The target was the PUA domain of glutamate 5-kinase from Syntrophus aciditrophicus, and the binder was a nanobody.

Target sequence: RGVLSIDAGARTAILEEGKSLLPSGIVGVEGDFIVGDPVTCVDRDGVPLAKGLVNYSAPDIRKIMGLKTSRIEQVLGHK

Starting nanobody: EVQLVESGGGVVQPGGSLRLSCAASGFTFSNYDLYWYRQAAGIERELIASILDDGTTAYVDSVKGRFTISRDNSENTMYLQMNSLRAEDTGLYYCTALSASVVTLNGGRNPLYWGQGTLVTVSS

Here is the predicted structure of the unmutated complex.
């Protein structure tokens, strides 16, 4: 339902290391979605890289994208 | 218990074709995004093709038009059809499978599995 644009570091972490996508690796958010909706991760050129389910809504991701993990709790009031 | 087993590699002349297979077991295949990587000697491995759980495909420019990735969820198998092979296609080819629940902001890890690889040699 939604699209997340991610940077090169996040691409490597997700595809080759199996790590979670961190907000610091998100460079764009498109569409409206809620927790548990499927989203597609793309590179900056829009090439699809991976699909997954989100544990934050689109508005919450827009608030925290680019932030370090410690700032996420300060902004959202939860982990 | 989880296995990804590549097969179909071999020696082929330039211009030839090979079809690689990646047979999977131990997980719900249809819920995973699938990838082919290749690694030539002395070079970092590279992602060359992807097929997502919804069938969406992508290729790097160096193989676009020559390679075709596909999946058969009823057989738990992914394929790579390689046509018009060149010497620079020589390398060890790996398949990987990544859970389609990868977009989480919880700091955990998503299931990711690697095969052991199948060797492709393109030489005269």
């Amino acid at each position: 339902r939604g699209v997340l644009s991610i940077d090169a570091g996040a691409r490597t972490a997700i595809l080759e290391e199996g790590k979670s996508l961190l907000p610091s690796g998100i460079v764009g958010v498109e569409g409206d979605f809620i927790v548990g909706d499927p989203v597609t991760c793309v590179d900056r050129d829009g090439v699809p890289l991976a699909k997954g389910l989100v544990n934050y809504s689109a508005p919450d991701i827009r608030k925290i994208m680019g932030l370090k993990t410690s700032r996420i709790e300060q902004v959202l009031g939860h982990k | 218990e989880v296995q990804l087993v590549e097969s179909g590699g071999g020696v082929v002349q330039p211009g030839g074709s090979l079809r690689l297979s990646c047979a999977a077991s131990g997980f719900t295949f249809s819920n995973y995004d699938l990838y082919w990587y290749r690694q030539a000697a002395g070079i970092e491995r590279e992602l060359i093709a992807s097929i997502l759980d919804d069938g969406t495909t992508a290729y790097v420019d160096s193989v676009k038009g020559r390679f075709t990735i596909s999946r058969d969820n009823s057989e738990n198998t992914m394929y790579l059809q390689m046509n018009s092979l060149r010497a620079e296609d020589t390398g060890l080819y790996y398949c990987t499978a990544l859970s389609a629940s990868v977009v989480t902001l919880n700091g955990g890890r998503n299931p990711l599995y690697w095969g052991q690889g199948t060797l492709v040699t393109v030489s005269s």

The site on the target ran from a helix (Ile14 to Glu17) through a loop (Gly18 to Leu22), and included a strand and its flanks (Pro48 to Tyr56). Numbering is sequential along each chain and follows no antibody scheme. All structures and outcomes here were predicted by a model, and none was measured. Each variant was made from the best design so far, called the parent.

## Variant 1: Ala100 and Ser101

Changing Ala100 to Ser and Ser101 to Gly in CDR3 was predicted to leave binding about the same. Position 100 lost its backbone hydrogen bond to target Gly52, while Gly101 formed one with target Leu53. Elsewhere, binder Asp33 lost a hydrogen bond and Trp114 gained one, so the exchanges may have cancelled out. Neither edit was kept.

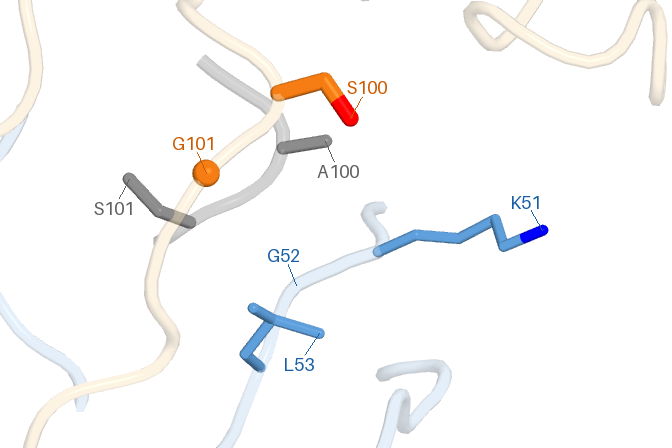
Ala100 to Ser and Ser101 to Gly, with old side chains in gray, new ones in orange, and target Lys51, Gly52 and Leu53 in blue. In every panel, a dashed line is a polar contact in that particular model; only those that persist from model to model count as bonds in the text.

## Variant 2: Tyr35

Tyr35 to Leu, in CDR1, was expected to reduce affinity sharply. The tyrosine had rested against target Leu15 and hydrogen-bonded to the backbone of target Leu49. Leucine is shorter and has no hydroxyl, which may be why the model could no longer place the binder reliably. Tyr35 stayed.

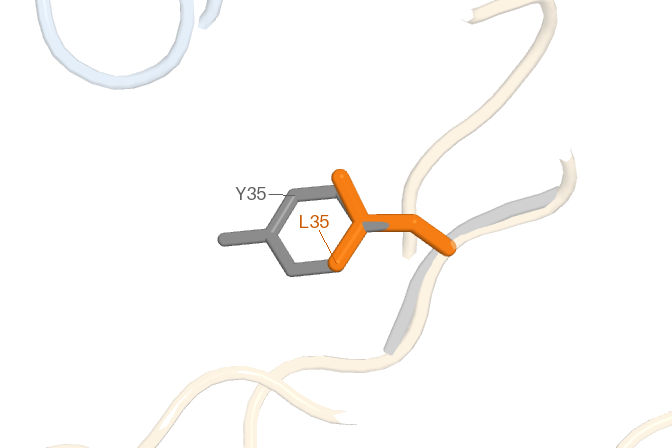
Tyr35 to Leu, with the parent superimposed on the new pose and no target residue near enough to draw.

## Variant 3: Asp54 and Gly107

Asp54 to Trp in CDR2, together with Gly107 to Ser in CDR3, was computed to be highly unfavorable. Asp54 had formed a salt bridge with target Lys51, whereas Gly107 had only grazed target Ser20. No dependable binding arrangement emerged, and the pair was dropped. Replacing a complementary charge with a bulky ring was a plausible cause, though the edits were not separated.

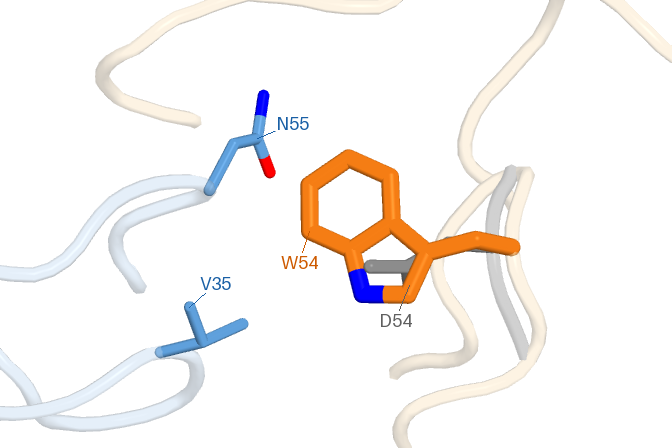
Asp54 to Trp, with the parent overlaid on the new pose and target Val35 and Asn55 shown.

## Variant 4: Ser101 and Leu105

Combining Ser101 to Val with Leu105 to Ala was predicted to impair binding severely. Ser101 had made only glancing contact with the target strand, but Leu105 had lain against target Leu22, Pro23 and Tyr56. Losing that nonpolar contact may have mattered, but the new complex was too uncertain to interpret. The starting design remained the parent.

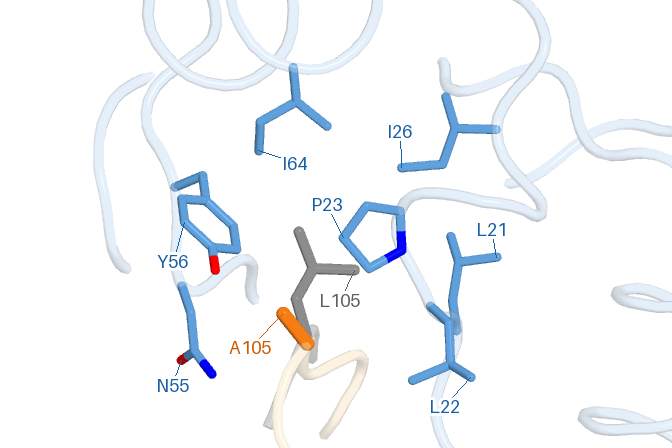
Leu105 to Ala, with target residues including Leu22, Pro23 and Tyr56.

## Variant 5: Ser101 and Val102

Ser101 to Val, this time with Val102 to Gln, was expected to enhance affinity. Both old residues had scarcely reached the target. Val101 now nestled against target Ile14, Ser20 and Leu21, and its backbone hydrogen-bonded to those of target Lys51 and Leu53. Gln102 made a backbone hydrogen bond with target Leu21.

Valine is nonpolar and favors an extended backbone, so it may have both filled a hydrophobic patch and helped CDR3 pair with the target strand. The gain belonged to the two edits together, and both entered the new parent.

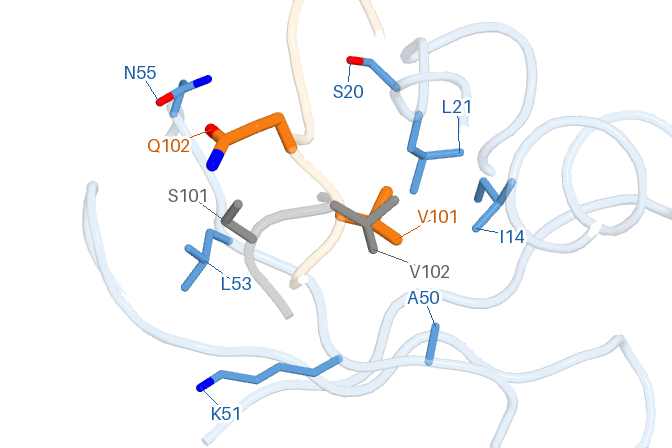
Ser101 to Val and Val102 to Gln, with target residues including Ile14, Ser20, Leu21, Lys51 and Leu53.

## Variant 6: Thr104 and Leu105

Thr104 to Gly plus Leu105 to Ala was computed to be roughly neutral. Gly104 preserved the backbone hydrogen bond to target Leu21, which needs no side chain. In the parent, Leu105 had touched target Tyr56, Ile72 and Lys79, but alanine only skimmed that area. New contacts, including a hydrogen bond from binder Asn106 to target Ser20, may have compensated. The parent was retained.

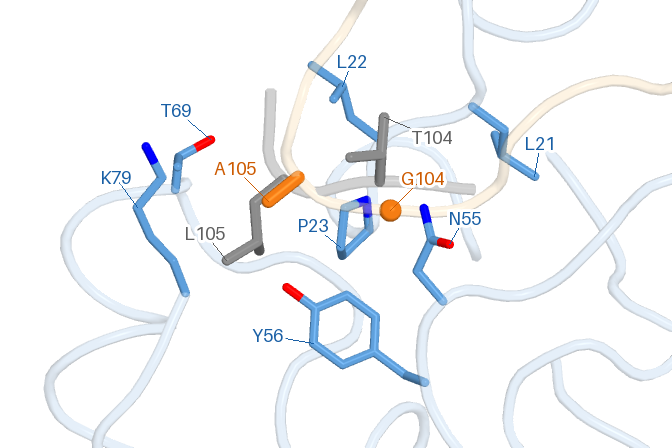
Thr104 to Gly and Leu105 to Ala, with target residues including Leu21, Tyr56, Thr69 and Lys79.

## Variant 7: Leu105

On its own, Leu105 to Ala was predicted to impair binding greatly. It removed the bulk that had met target Tyr56, Ile72 and Lys79, and the binder's placement became uncertain. The edit was not adopted. Comparison with variant 6 suggested that tolerance for alanine depended on the rest of the loop.

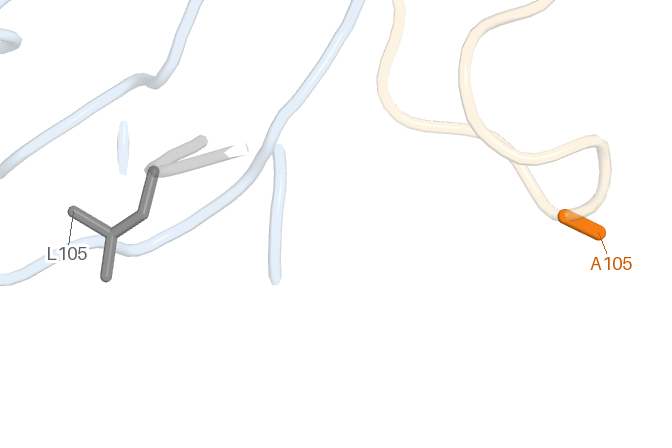
Leu105 to Ala, with the parent laid over the new pose and no target residue within drawing range.

## Variant 8: Asp33

In CDR1, Asp33 to Asn was expected to reduce affinity. Aspartate had hydrogen-bonded to the backbone of target Lys51, while asparagine merely brushed target Ala50 and Lys51. The two are similar in size, so the charged carboxylate probably served as the better acceptor. A new salt bridge between binder Arg45 and target Glu16 did not make up the difference, and Asp33 stayed.

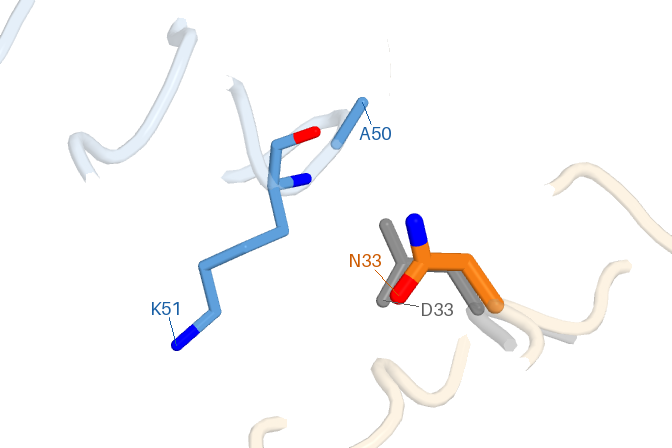
Asp33 to Asn beside target Ala50 and Lys51.

## Variant 9: Arg109

The CDR3 edit Arg109 to Tyr was computed to be strongly unfavorable. Arginine had hydrogen-bonded to the backbone of target Glu17 at the end of the helix, where exposed carbonyls tend to suit a positive donor. A rigid, neutral ring may have been a poor substitute, although no trustworthy pose was available to show this. The edit was discarded.

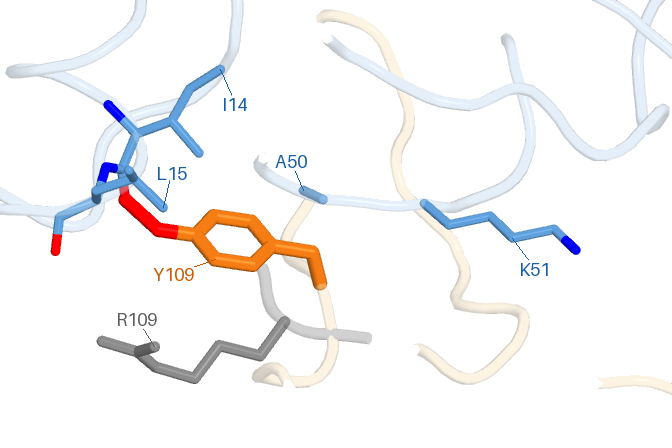
Arg109 to Tyr, with the parent superimposed on the new pose and target Ile14, Leu15, Ala50 and Lys51 shown.

## Variant 10: Ala58

Changing Ala58 to Lys in CDR2 was expected to reduce affinity substantially. Alanine had sat against target Pro48, and lysine met target Val47 instead. Binder Thr56 also lost touch with the proline, and binder Leu52 shifted onto it from target Ala50. The long, charged side chain seemed to disturb a close nonpolar fit, and it was not kept.

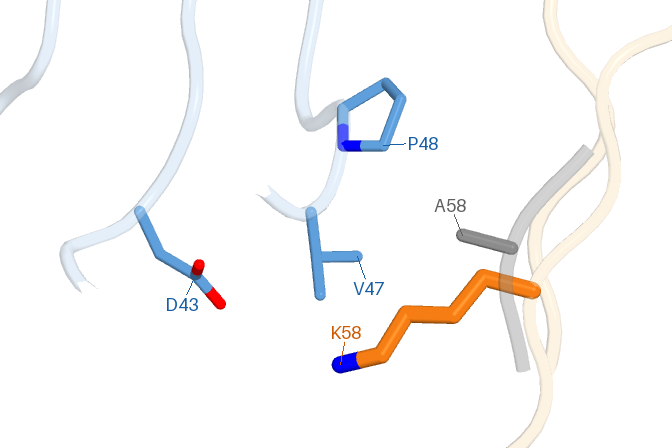
Ala58 to Lys near target Asp43, Val47 and Pro48.

## Variant 11: Ala100 and Leu105

Ala100 to His, paired with Leu105 to Ala, was predicted to improve binding. Histidine lay against target Lys51 and Leu53, as alanine had. Ala105 retained contact with target Ile72 and the backbone hydrogen bond to target Tyr56. It also reached target Pro23 and bonded through its backbone to target Thr69.

Variant 7 had the same parent and lacked only His100, so histidine made the difference when Ala105 was present. Its larger surface may have steadied the loop, though its unchanged partners offered no clear explanation. Both edits were carried forward.

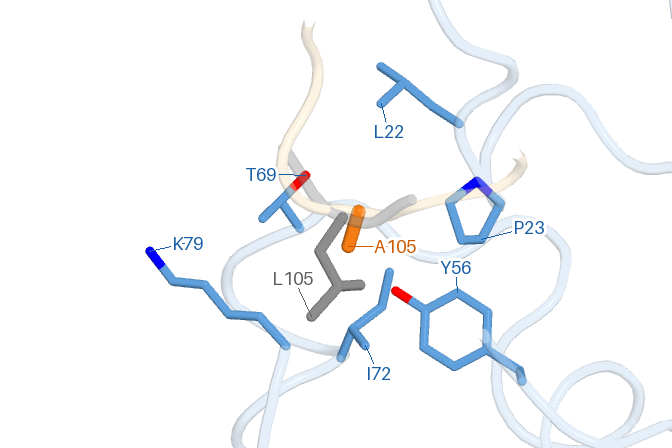
Leu105 to Ala, with target residues including Pro23, Tyr56, Thr69 and Ile72.

## Variant 12: Thr104

With Thr104 to Gly alone, predicted affinity hardly changed. The backbone hydrogen bond to target Leu21 survived, but threonine's contact with target Asn55 disappeared. Binder Val103 gained a backbone hydrogen bond to that asparagine, while binder Ala105 lost those to target Tyr56 and Thr69. The threonine side chain appeared dispensable, but removing it brought no advantage and the parent stood.

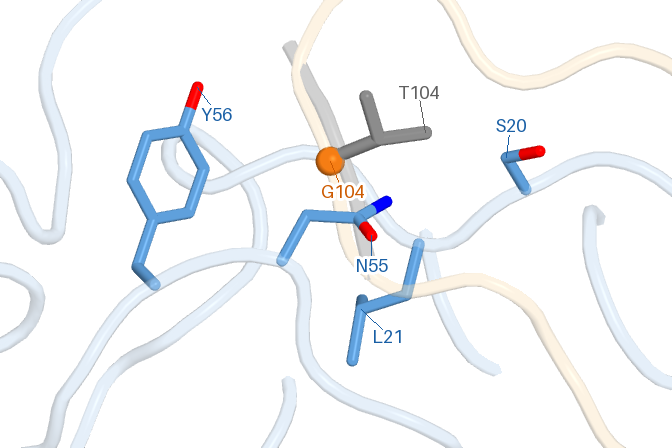
Thr104 to Gly among target Ser20, Leu21, Asn55 and Tyr56.

## Variant 13: Thr56

Thr56 to Ile, in CDR2, was computed to be favorable. Both residues leaned on target Pro48, and binder Ala58 lost its contact there, so the contacts alone did not explain the gain. Isoleucine keeps threonine's branching but replaces the hydroxyl with hydrocarbon, which probably suited the proline ring better. This variant became the parent.

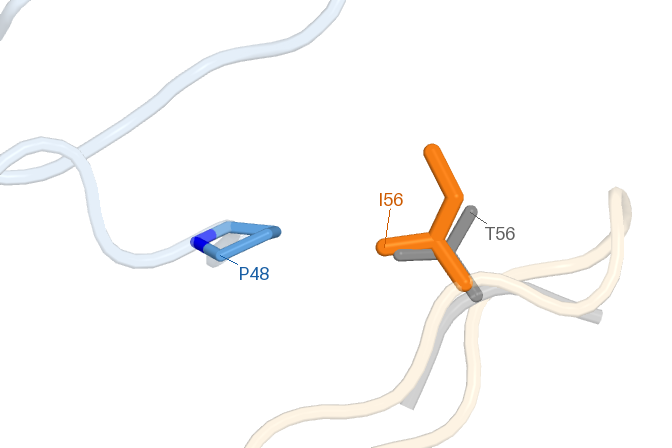
Thr56 to Ile next to target Pro48.

## Variant 14: Ala105 and Arg109

Together, Ala105 to Asn and Arg109 to Trp were predicted to impair binding. Asn105 kept the backbone hydrogen bonds and added a bond to target Tyr56, but left target Pro23. Trp109 lay against target Glu17 and Lys19 without arginine's hydrogen bond. Binder Tyr37 and Leu98 also lost contacts with the target helix. A looser hold there may have outweighed the gains, and neither edit was retained.

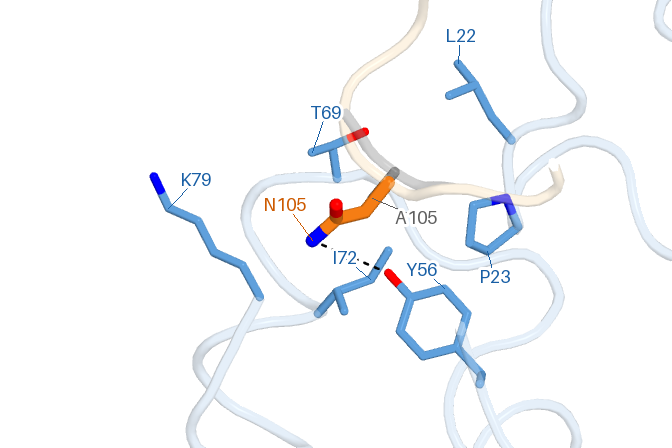
Ala105 to Asn, with target residues including Pro23, Tyr56, Thr69, Ile72 and Lys79.

## Variant 15: Thr104 and Arg109

Thr104 to Tyr with Arg109 to Leu was expected to reduce affinity greatly. Tyr104 kept the backbone bond to target Leu21 and still touched target Asn55, but no longer hydrogen-bonded to it. Leu109 rested on target Lys19 and lacked the bond to target Glu17. This again suggested a role for arginine, although the tyrosine may have shared the blame. Both edits were dropped.

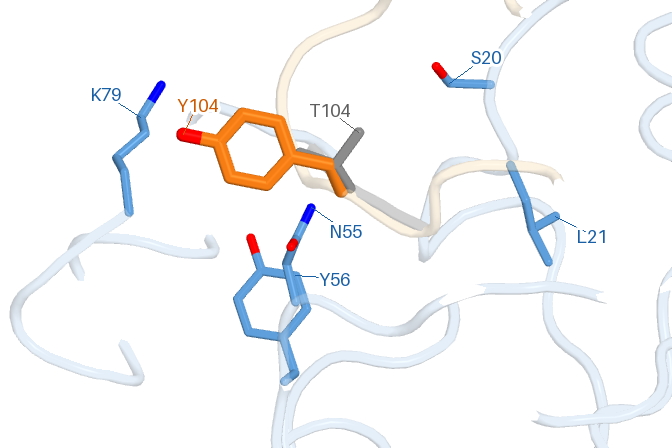
Thr104 to Tyr among target Ser20, Leu21, Asn55, Tyr56 and Lys79.

## The resulting design

The best design was variant 13, which carried Thr56 to Ile, Ala100 to His, Ser101 to Val, Val102 to Gln and Leu105 to Ala. It was predicted to bind far better than the starting nanobody, and its interface was modelled with confidence.

Final nanobody: EVQLVESGGGVVQPGGSLRLSCAASGFTFSNYDLYWYRQAAGIERELIASILDDGITAYVDSVKGRFTISRDNSENTMYLQMNSLRAEDTGLYYCTALSHVQVTANGGRNPLYWGQGTLVTVSS

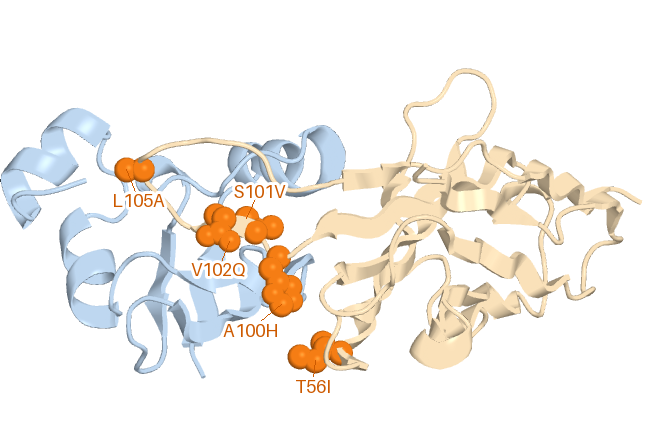
The final complex, with the target in pale blue, the binder in pale orange and side chains that differ from the start as orange spheres.

The predictions favored a CDR3 whose backbone, from positions 101 to 105, hydrogen-bonded along the target's strand and loops, with nonpolar Val101 and Val103 set against the patch around target Leu21. Position 104 accepted threonine or glycine. Alanine at 105 was favored alongside His100, but was costly as a lone edit.

Outside CDR3, the preferred binder placed acidic Asp33 and Asp54 at target Lys51, Tyr35 between target Leu15 and Leu49, and hydrophobic Ile56 on target Pro48. The predictions argued against neutralizing Asp33, shortening Tyr35 to leucine or putting a long, charged residue at position 58. They also favored keeping Arg109 as a donor to the backbone of target Glu17, since every variant with an aromatic or aliphatic replacement fared worse.